Tuning a nanobody against the bacterial UPF0102 protein FDZ69_08450

The target, UPF0102 protein FDZ69_08450: MTEARLSLGRLGEDLAVRHLEQRGFTILARNHRTPVGELDIVARDRSHLLFIEVKTRRSTAFGVPAEAVGARKQRQIVRAAQWYLASRRFPDLQPRFDVIAVIAGRGEPAVTHIANAFGL

The starting nanobody: QVQLQESGGGLVEAGGSLRLSCLGSGLISSLNGMGWFRQAPGKEREFVASIYWDDGSTNYADSVKGRFTISRDNAKNTVYLQMSSLKPEDTAVYYCAGMSYRLGWVWGQGTQVTVSS

Predicted complex (target, then binder):
Amino acid sequence: MTEARLSLGRLGEDLAVRHLEQRGFTILARNHRTPVGELDIVARDRSHLLFIEVKTRRSTAFGVPAEAVGARKQRQIVRAAQWYLASRRFPDLQPRFDVIAVIAGRGEPAVTHIANAFGL
Amino acid sequence: QVQLQESGGGLVEAGGSLRLSCLGSGLISSLNGMGWFRQAPGKEREFVASIYWDDGSTNYADSVKGRFTISRDNAKNTVYLQMSSLKPEDTAVYYCAGMSYRLGWVWGQGTQVTVSS
Repeated sequence: MTEARLSLGRLGEDLAVRHLEQRGFTILARNHRTPVGELDIVARDRSHLLFIEVKTRRSTAFGVPAEAVGARKQRQIVRAAQWYLASRRFPDLQPRFDVIAVIAGRGEPAVTHIANAFGL
Repeated sequence: QVQLQESGGGLVEAGGSLRLSCLGSGLISSLNGMGWFRQAPGKEREFVASIYWDDGSTNYADSVKGRFTISRDNAKNTVYLQMSSLKPEDTAVYYCAGMSYRLGWVWGQGTQVTVSS
């Protein structure tokens, strides 16, 4: 992975965190590693525990939906969420899987937050 | 309700082998996989190995890769951990764990493995 791609990914995650914080979510973890994969952002509000996948690119590339998360990646994220909860309890929070898509082009970044992007 | 019962623990010399078994009973259909964790005295419980039902995929902690193998009996509600080239550092209580489709976890009582030098 090139340094430019790593920097773009960090920019996207930082923008996603800012987006979440501005809307009153509490960030619980970033880049949380598990034996079955990594969780980009774990956050909460008063009623939900959010597992958020961040997708970042510099432009709207032809033929590539910004928000799409394939079935294999969805399964990986659900499994990683299980692992996050192996030693943690959130009895009053409902798990939710969201996608935040970030397009970081020449102008102001575009941030799209898709709540309940996929389920269990 | 799911219940998990480990067996096969014991005392073994370094370099030896041991096979752990985990028998599941009750509402086993509520699980999407099973795995093994271990806890040495004074340490936190740590992941060892897992196996998922839907695609058969397995995962291992780096410390056991190449030495331990997790497997499932297709006809039974039983998961095995074959341990080879055992080291004193593998001494721990080994716990079977069930992974629920609803993100919950079910734990067995544990079985002691002691590896003497």

Residues are numbered sequentially along each chain, not by an antibody scheme. The site centres on a helical stretch of the target from Arg75 to Ala86, flanked by loop residues Pro35, Val36 and Leu120 and strand residue Pro95. The binder's CDR2 meets the positively charged end, with Asp54 and Asp55 forming salt bridges to target Arg79, and Asp55 to Arg75 as well. Binder Phe37, Phe47, Ser50, Tyr52, Met99 and Trp105 surround target Trp83, while CDR3 also covers target Gln82 and Leu85.

All structures and binding effects here come from computation rather than measurement. Each mutant is built on the incumbent, the best design so far, and compared with it.

1. Trp53Phe, in CDR2, ranks higher than the starting design and becomes the incumbent. Neither aromatic ring makes a lasting contact with the target, so the contacts do not explain the gain.

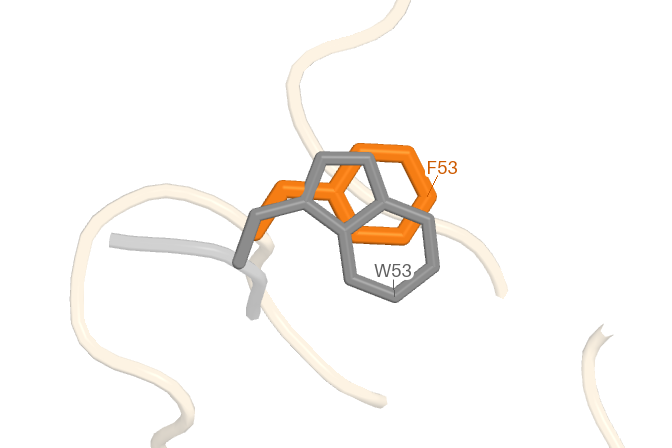
Trp53Phe, with the old side chain gray and the new one orange; target residues, blue in close-ups, are too distant to appear here. Each close-up shows one of several predicted models, with close polar atoms joined by dashes; the text follows the consensus of the predictions, so the two can differ.

2. Tyr52Asp, in CDR2, is predicted to weaken binding greatly. The tyrosine rests against target Val36 and Arg79 and hydrogen-bonds to Trp83. The mutant cannot be placed reliably on the target, but a short, charged aspartate probably cannot replace the ring's packing, even with an arginine nearby.

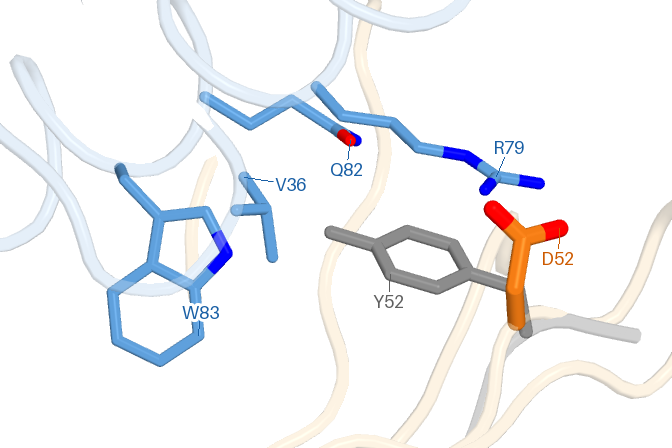
Tyr52Asp, overlaid on the incumbent's pose, with target Val36, Arg79, Gln82 and Trp83.

3. Thr58Lys in CDR2 and Gly104Arg in CDR3 are together predicted to stabilize the complex, and both are carried forward. Position 58 has no persistent target contact before or after, whereas Arg104 gains a hydrogen bond from its backbone to target Gln82. Replacing a flexible glycine may steady the loop, though neither swap can be credited alone.

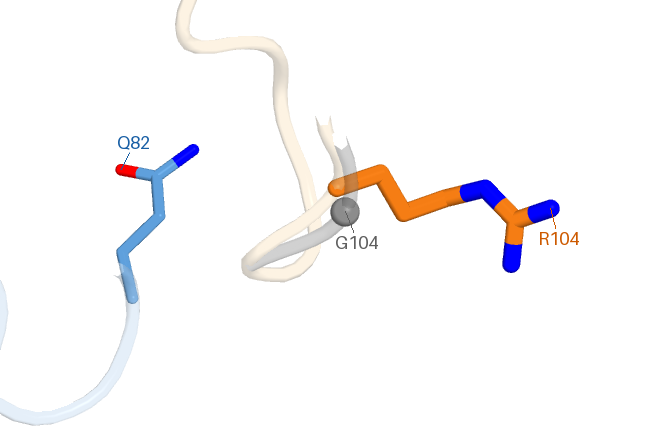
Gly104Arg beside target Gln82.

4. Arg102Tyr, in CDR3, ranks about level with the incumbent and is not kept. The arginine only grazes target Leu120, while the tyrosine packs against it. An added contact need not make a better design.

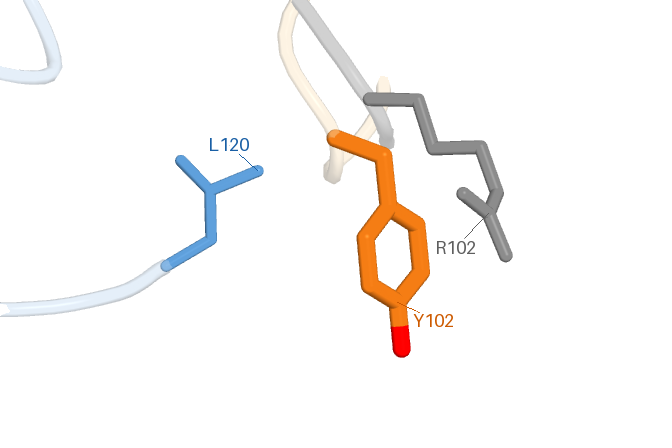
Arg102Tyr beside target Leu120.

5. Met99Ile, in CDR3, is inferior by the score. Methionine lies against both target Gln82 and Trp83, but isoleucine reaches only Gln82. Binder Ser50 also loses target Trp83, Tyr52 loses target Val36, and the Arg104 backbone bond disappears. The shorter, branched side chain seems to disturb how its neighbours sit.

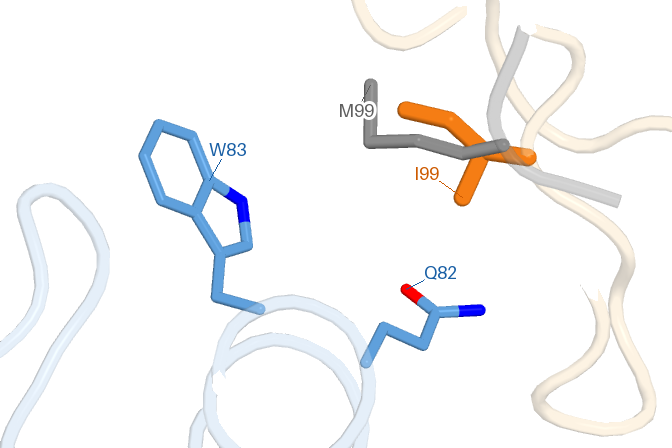
Met99Ile with target Gln82 and Trp83.

6. With Ser100Asn and Trp105Tyr, both in CDR3, the nanobody is expected to be a much weaker binder. Position 100 keeps its backbone hydrogen bond to target Gln82. Like the tryptophan, Tyr105 bonds to the backbone of target Gln82 and touches Gln82 and Ala86, but it misses Trp83. Binder Asn32 gains a bond to Gln82, while the Ser50 packing and Arg104 bond are lost. The smaller ring is a plausible cause, though the swaps are not separated.

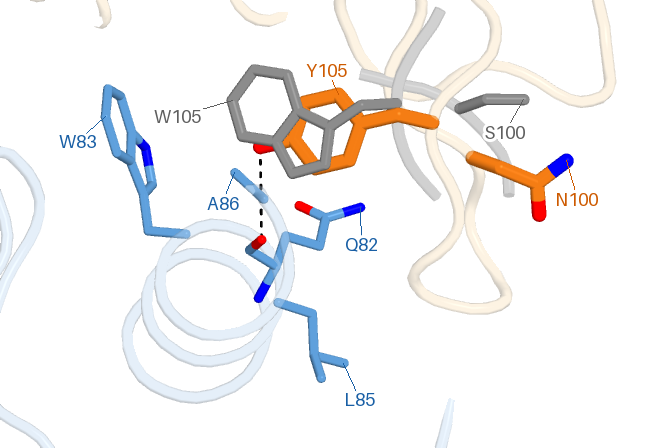
Ser100Asn and Trp105Tyr with target Gln82, Trp83, Leu85 and Ala86.

7. Asn32Asp, in CDR1, is predicted to strengthen binding and joins the incumbent. The asparagine just brushes target Gln82, and the aspartate has no steady partner, so direct contacts give no explanation. Extra negative charge may suit the arginine-bearing end of the site.

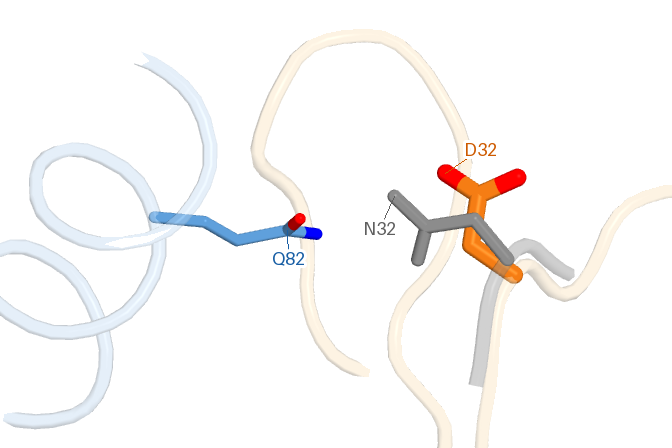
Asn32Asp near target Gln82.

8. Pairing Ser100Thr with Trp105Tyr gives a mutant that ranks far lower. In the incumbent, both CDR3 positions hydrogen-bond to target Gln82, and the tryptophan also lies against Gln82, Trp83 and Ala86. No trustworthy bound arrangement emerges, so it is unclear which contacts survive or which swap is responsible.

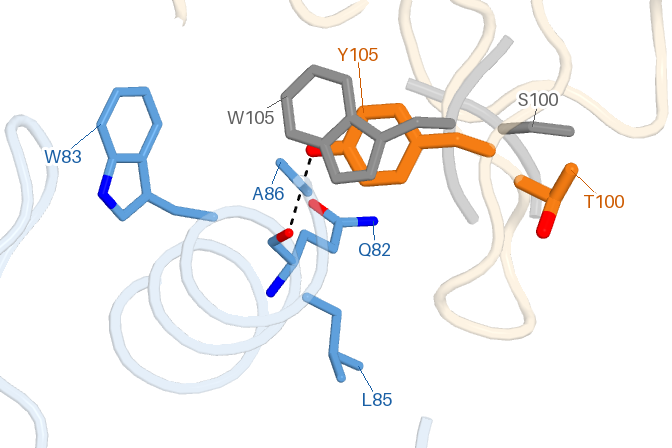
Ser100Thr and Trp105Tyr with target Gln82, Trp83, Leu85 and Ala86.

9. Asp55Trp, in CDR2, is predicted to destabilize the complex severely. A salt bridge to target Arg79 gives way to packing against Arg75. Binder Asp32 picks up a bridge to Arg79, but apparently neither this nor the large ring makes up for the charge lost at position 55.

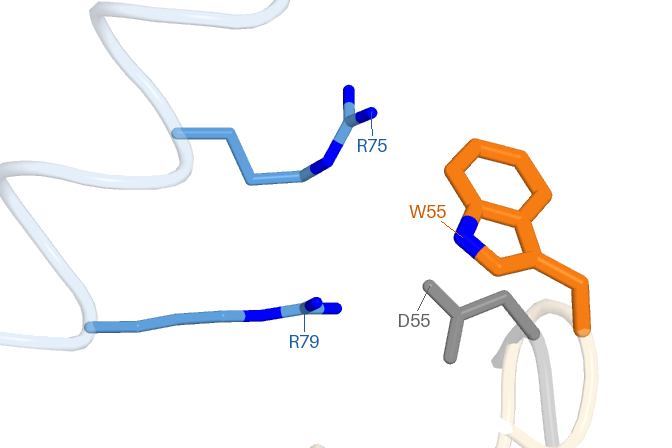
Asp55Trp with target Arg75 and Arg79.

10. The CDR3 swaps Leu103Thr and Trp105Glu are together far inferior by the score. Leu103 normally sits among target Gln82, Leu85, Pro95 and Leu120, while Trp105 covers the helix alongside. The mutant's position is too uncertain to assign contacts, but smaller polar or charged side chains are probably a poor match for this largely nonpolar surface.

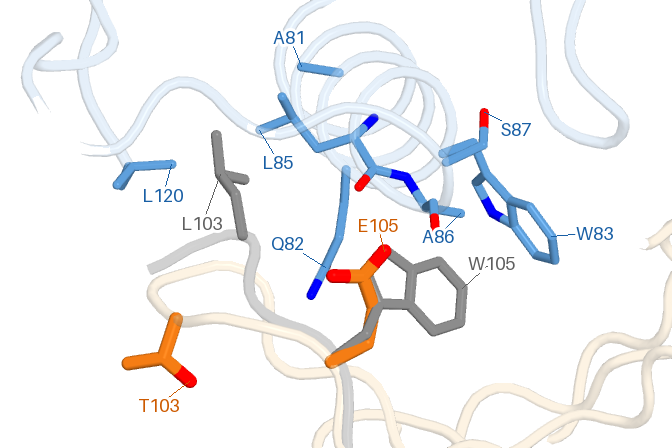
Leu103Thr and Trp105Glu, overlaid on the incumbent's pose, with target residues including Gln82, Trp83, Leu85, Ala86 and Leu120.

11. Met99Phe ranks far lower. Both side chains contact target Trp83, and binder Ser57 even gains a hydrogen bond to target Arg79, so the contacts do not account for the drop. Taken with the isoleucine result, it suggests that flexible, unbranched methionine fits this space better than a branched or rigid substitute.

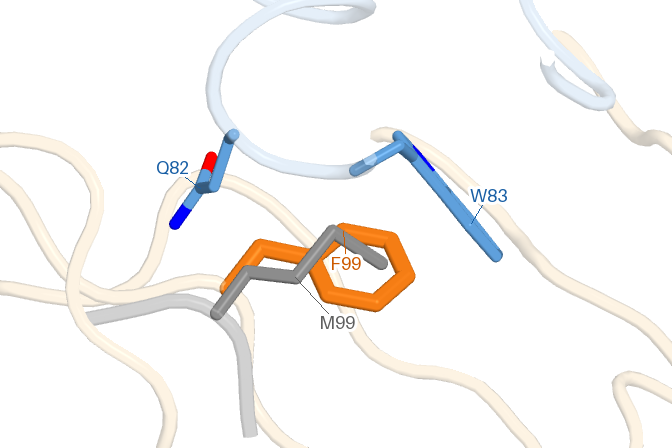
Met99Phe with target Gln82 and Trp83.

12. Trp105Phe, made alone, is predicted to weaken binding sharply. Phenylalanine still touches target Gln82 and Ala86, but loses Trp83 and has no ring NH to donate to the Gln82 backbone. Binder Asp32 and Tyr52 gain hydrogen bonds to Gln82, while the Ser50 packing, the Arg104 bond and Tyr52's contact with target Val36 disappear. Aromatic character alone appears insufficient here.

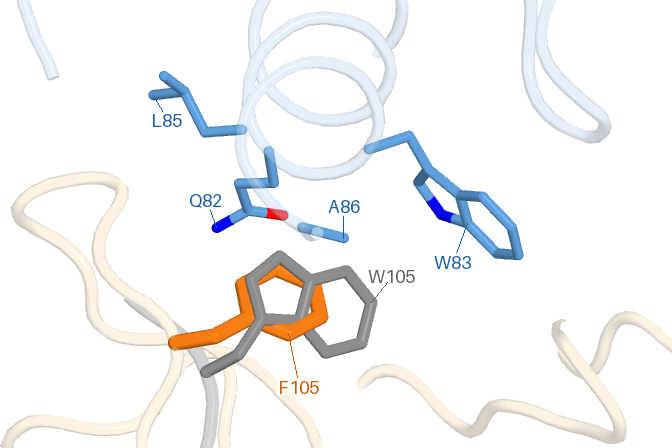
Trp105Phe with target Gln82, Trp83, Leu85 and Ala86.

13. The Asp55Tyr mutant is expected to be a far weaker binder. Tyrosine gives up the salt bridge to target Arg79 and finds no regular contact of its own. As with tryptophan at this position, binder Asp32 bridges to Arg79 without rescuing the design, which suggests that the placement of the charge matters.

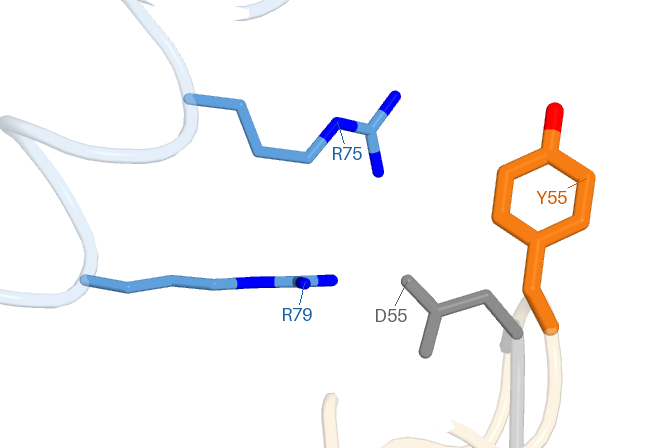
Asp55Tyr with target Arg75 and Arg79.

14. Phe53Trp, a return to the starting residue, combined with Trp105Tyr ranks far below the incumbent. The mutant has no dependable modelled position. Phe53 has no steady target contact to lose, whereas Trp105 grips the helix, so suspicion falls mainly on position 105. The reversal may also contribute, since it undoes an earlier gain.

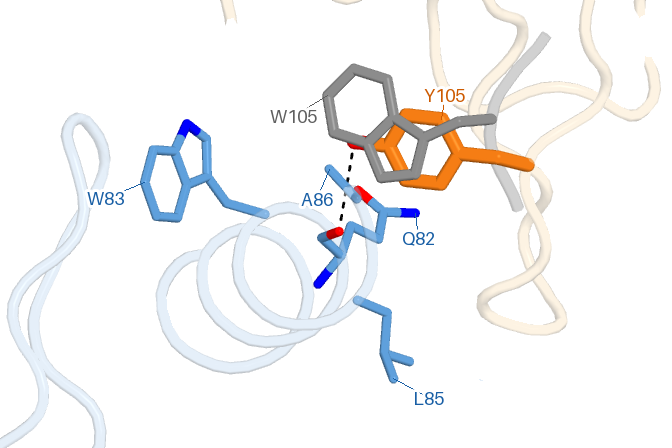
Trp105Tyr with target Gln82, Trp83, Leu85 and Ala86.

15. Ser50His in CDR2 with Leu103Ile in CDR3 is predicted to destabilize the complex greatly. His50 still meets target Trp83, and Ile103 keeps the leucine's partners while adding target Phe97. However, the bridge to target Arg79 passes from binder Asp55 to Asp32, and the Arg104 backbone bond is lost. Added bulk at 50 or altered branching at 103 may shift the wider interface.

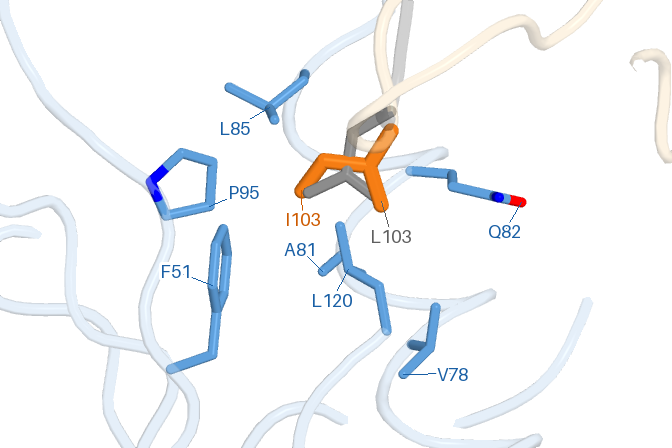
Leu103Ile with target Phe51, Val78, Ala81, Gln82, Leu85, Pro95 and Leu120.

16. Tyr52Leu plus Trp105Tyr is much inferior by the score. Both original residues engage target Trp83, from CDR2 and CDR3 respectively. The new contacts cannot be read with confidence, and either swap could be costly, since leucine lacks the hydroxyl and tyrosine offers less ring surface than tryptophan.

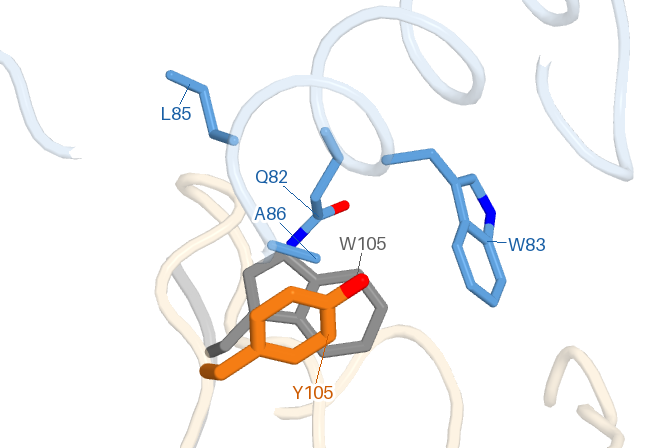
Trp105Tyr, overlaid on the incumbent's pose, with target Gln82, Trp83, Leu85 and Ala86.

17. Tyr52Ile ranks far lower. How the mutant sits is uncertain, but isoleucine cannot reproduce the tyrosine's hydrogen bond to target Trp83 and may not span Val36 and Arg79. With both a charged and a nonpolar replacement faring poorly, the position probably needs tyrosine's combination of ring and hydroxyl.

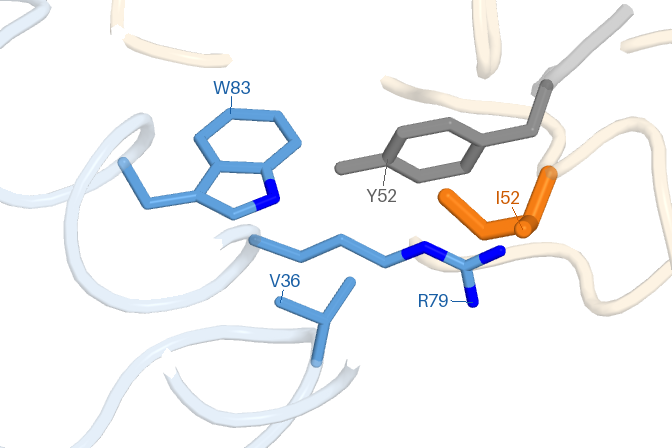
Tyr52Ile with target Val36, Arg79 and Trp83.

The best design overall is mutant 7, which carries Asn32Asp, Trp53Phe, Thr58Lys and Gly104Arg. It ranks far higher than the start, and its interface is predicted with moderate confidence.

Its sequence: QVQLQESGGGLVEAGGSLRLSCLGSGLISSLDGMGWFRQAPGKEREFVASIYFDDGSKNYADSVKGRFTISRDNAKNTVYLQMSSLKPEDTAVYYCAGMSYRLRWVWGQGTQVTVSS

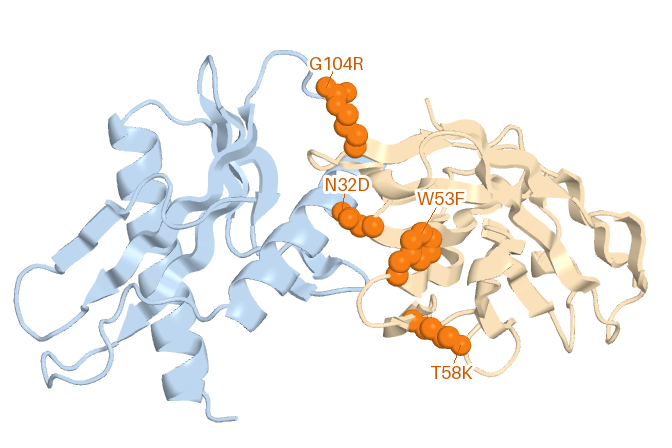
The whole final complex, with the target pale blue, the binder pale orange and the side chains that differ from the start as orange spheres.

For this target, the predictions favor a binder that encloses target Trp83 and hydrogen-bonds to target Gln82. That means tryptophan at binder position 105 for its broad ring and hydrogen-bond donor, tyrosine at 52, and flexible methionine at 99. Framework Phe37 and Phe47, which were not varied, complete the enclosure, and the backbones of Ser100 and Arg104 bond to Gln82. To one side, binder Leu103 covers the nonpolar patch of target Leu85, Pro95 and Leu120. To the other, target Arg79 is best met by negative charge at binder position 55, alongside Asp54.

The predicted gains lie around this core: phenylalanine at binder position 53, aspartate at 32, and lysine at 58 together with arginine at 104. The predictions disfavor smaller rings at 105, non-aromatic residues at 52, branched or aromatic residues at 99, and aromatics in place of Asp55. They also favor keeping Ser50 and Leu103, although these were changed only in double mutants.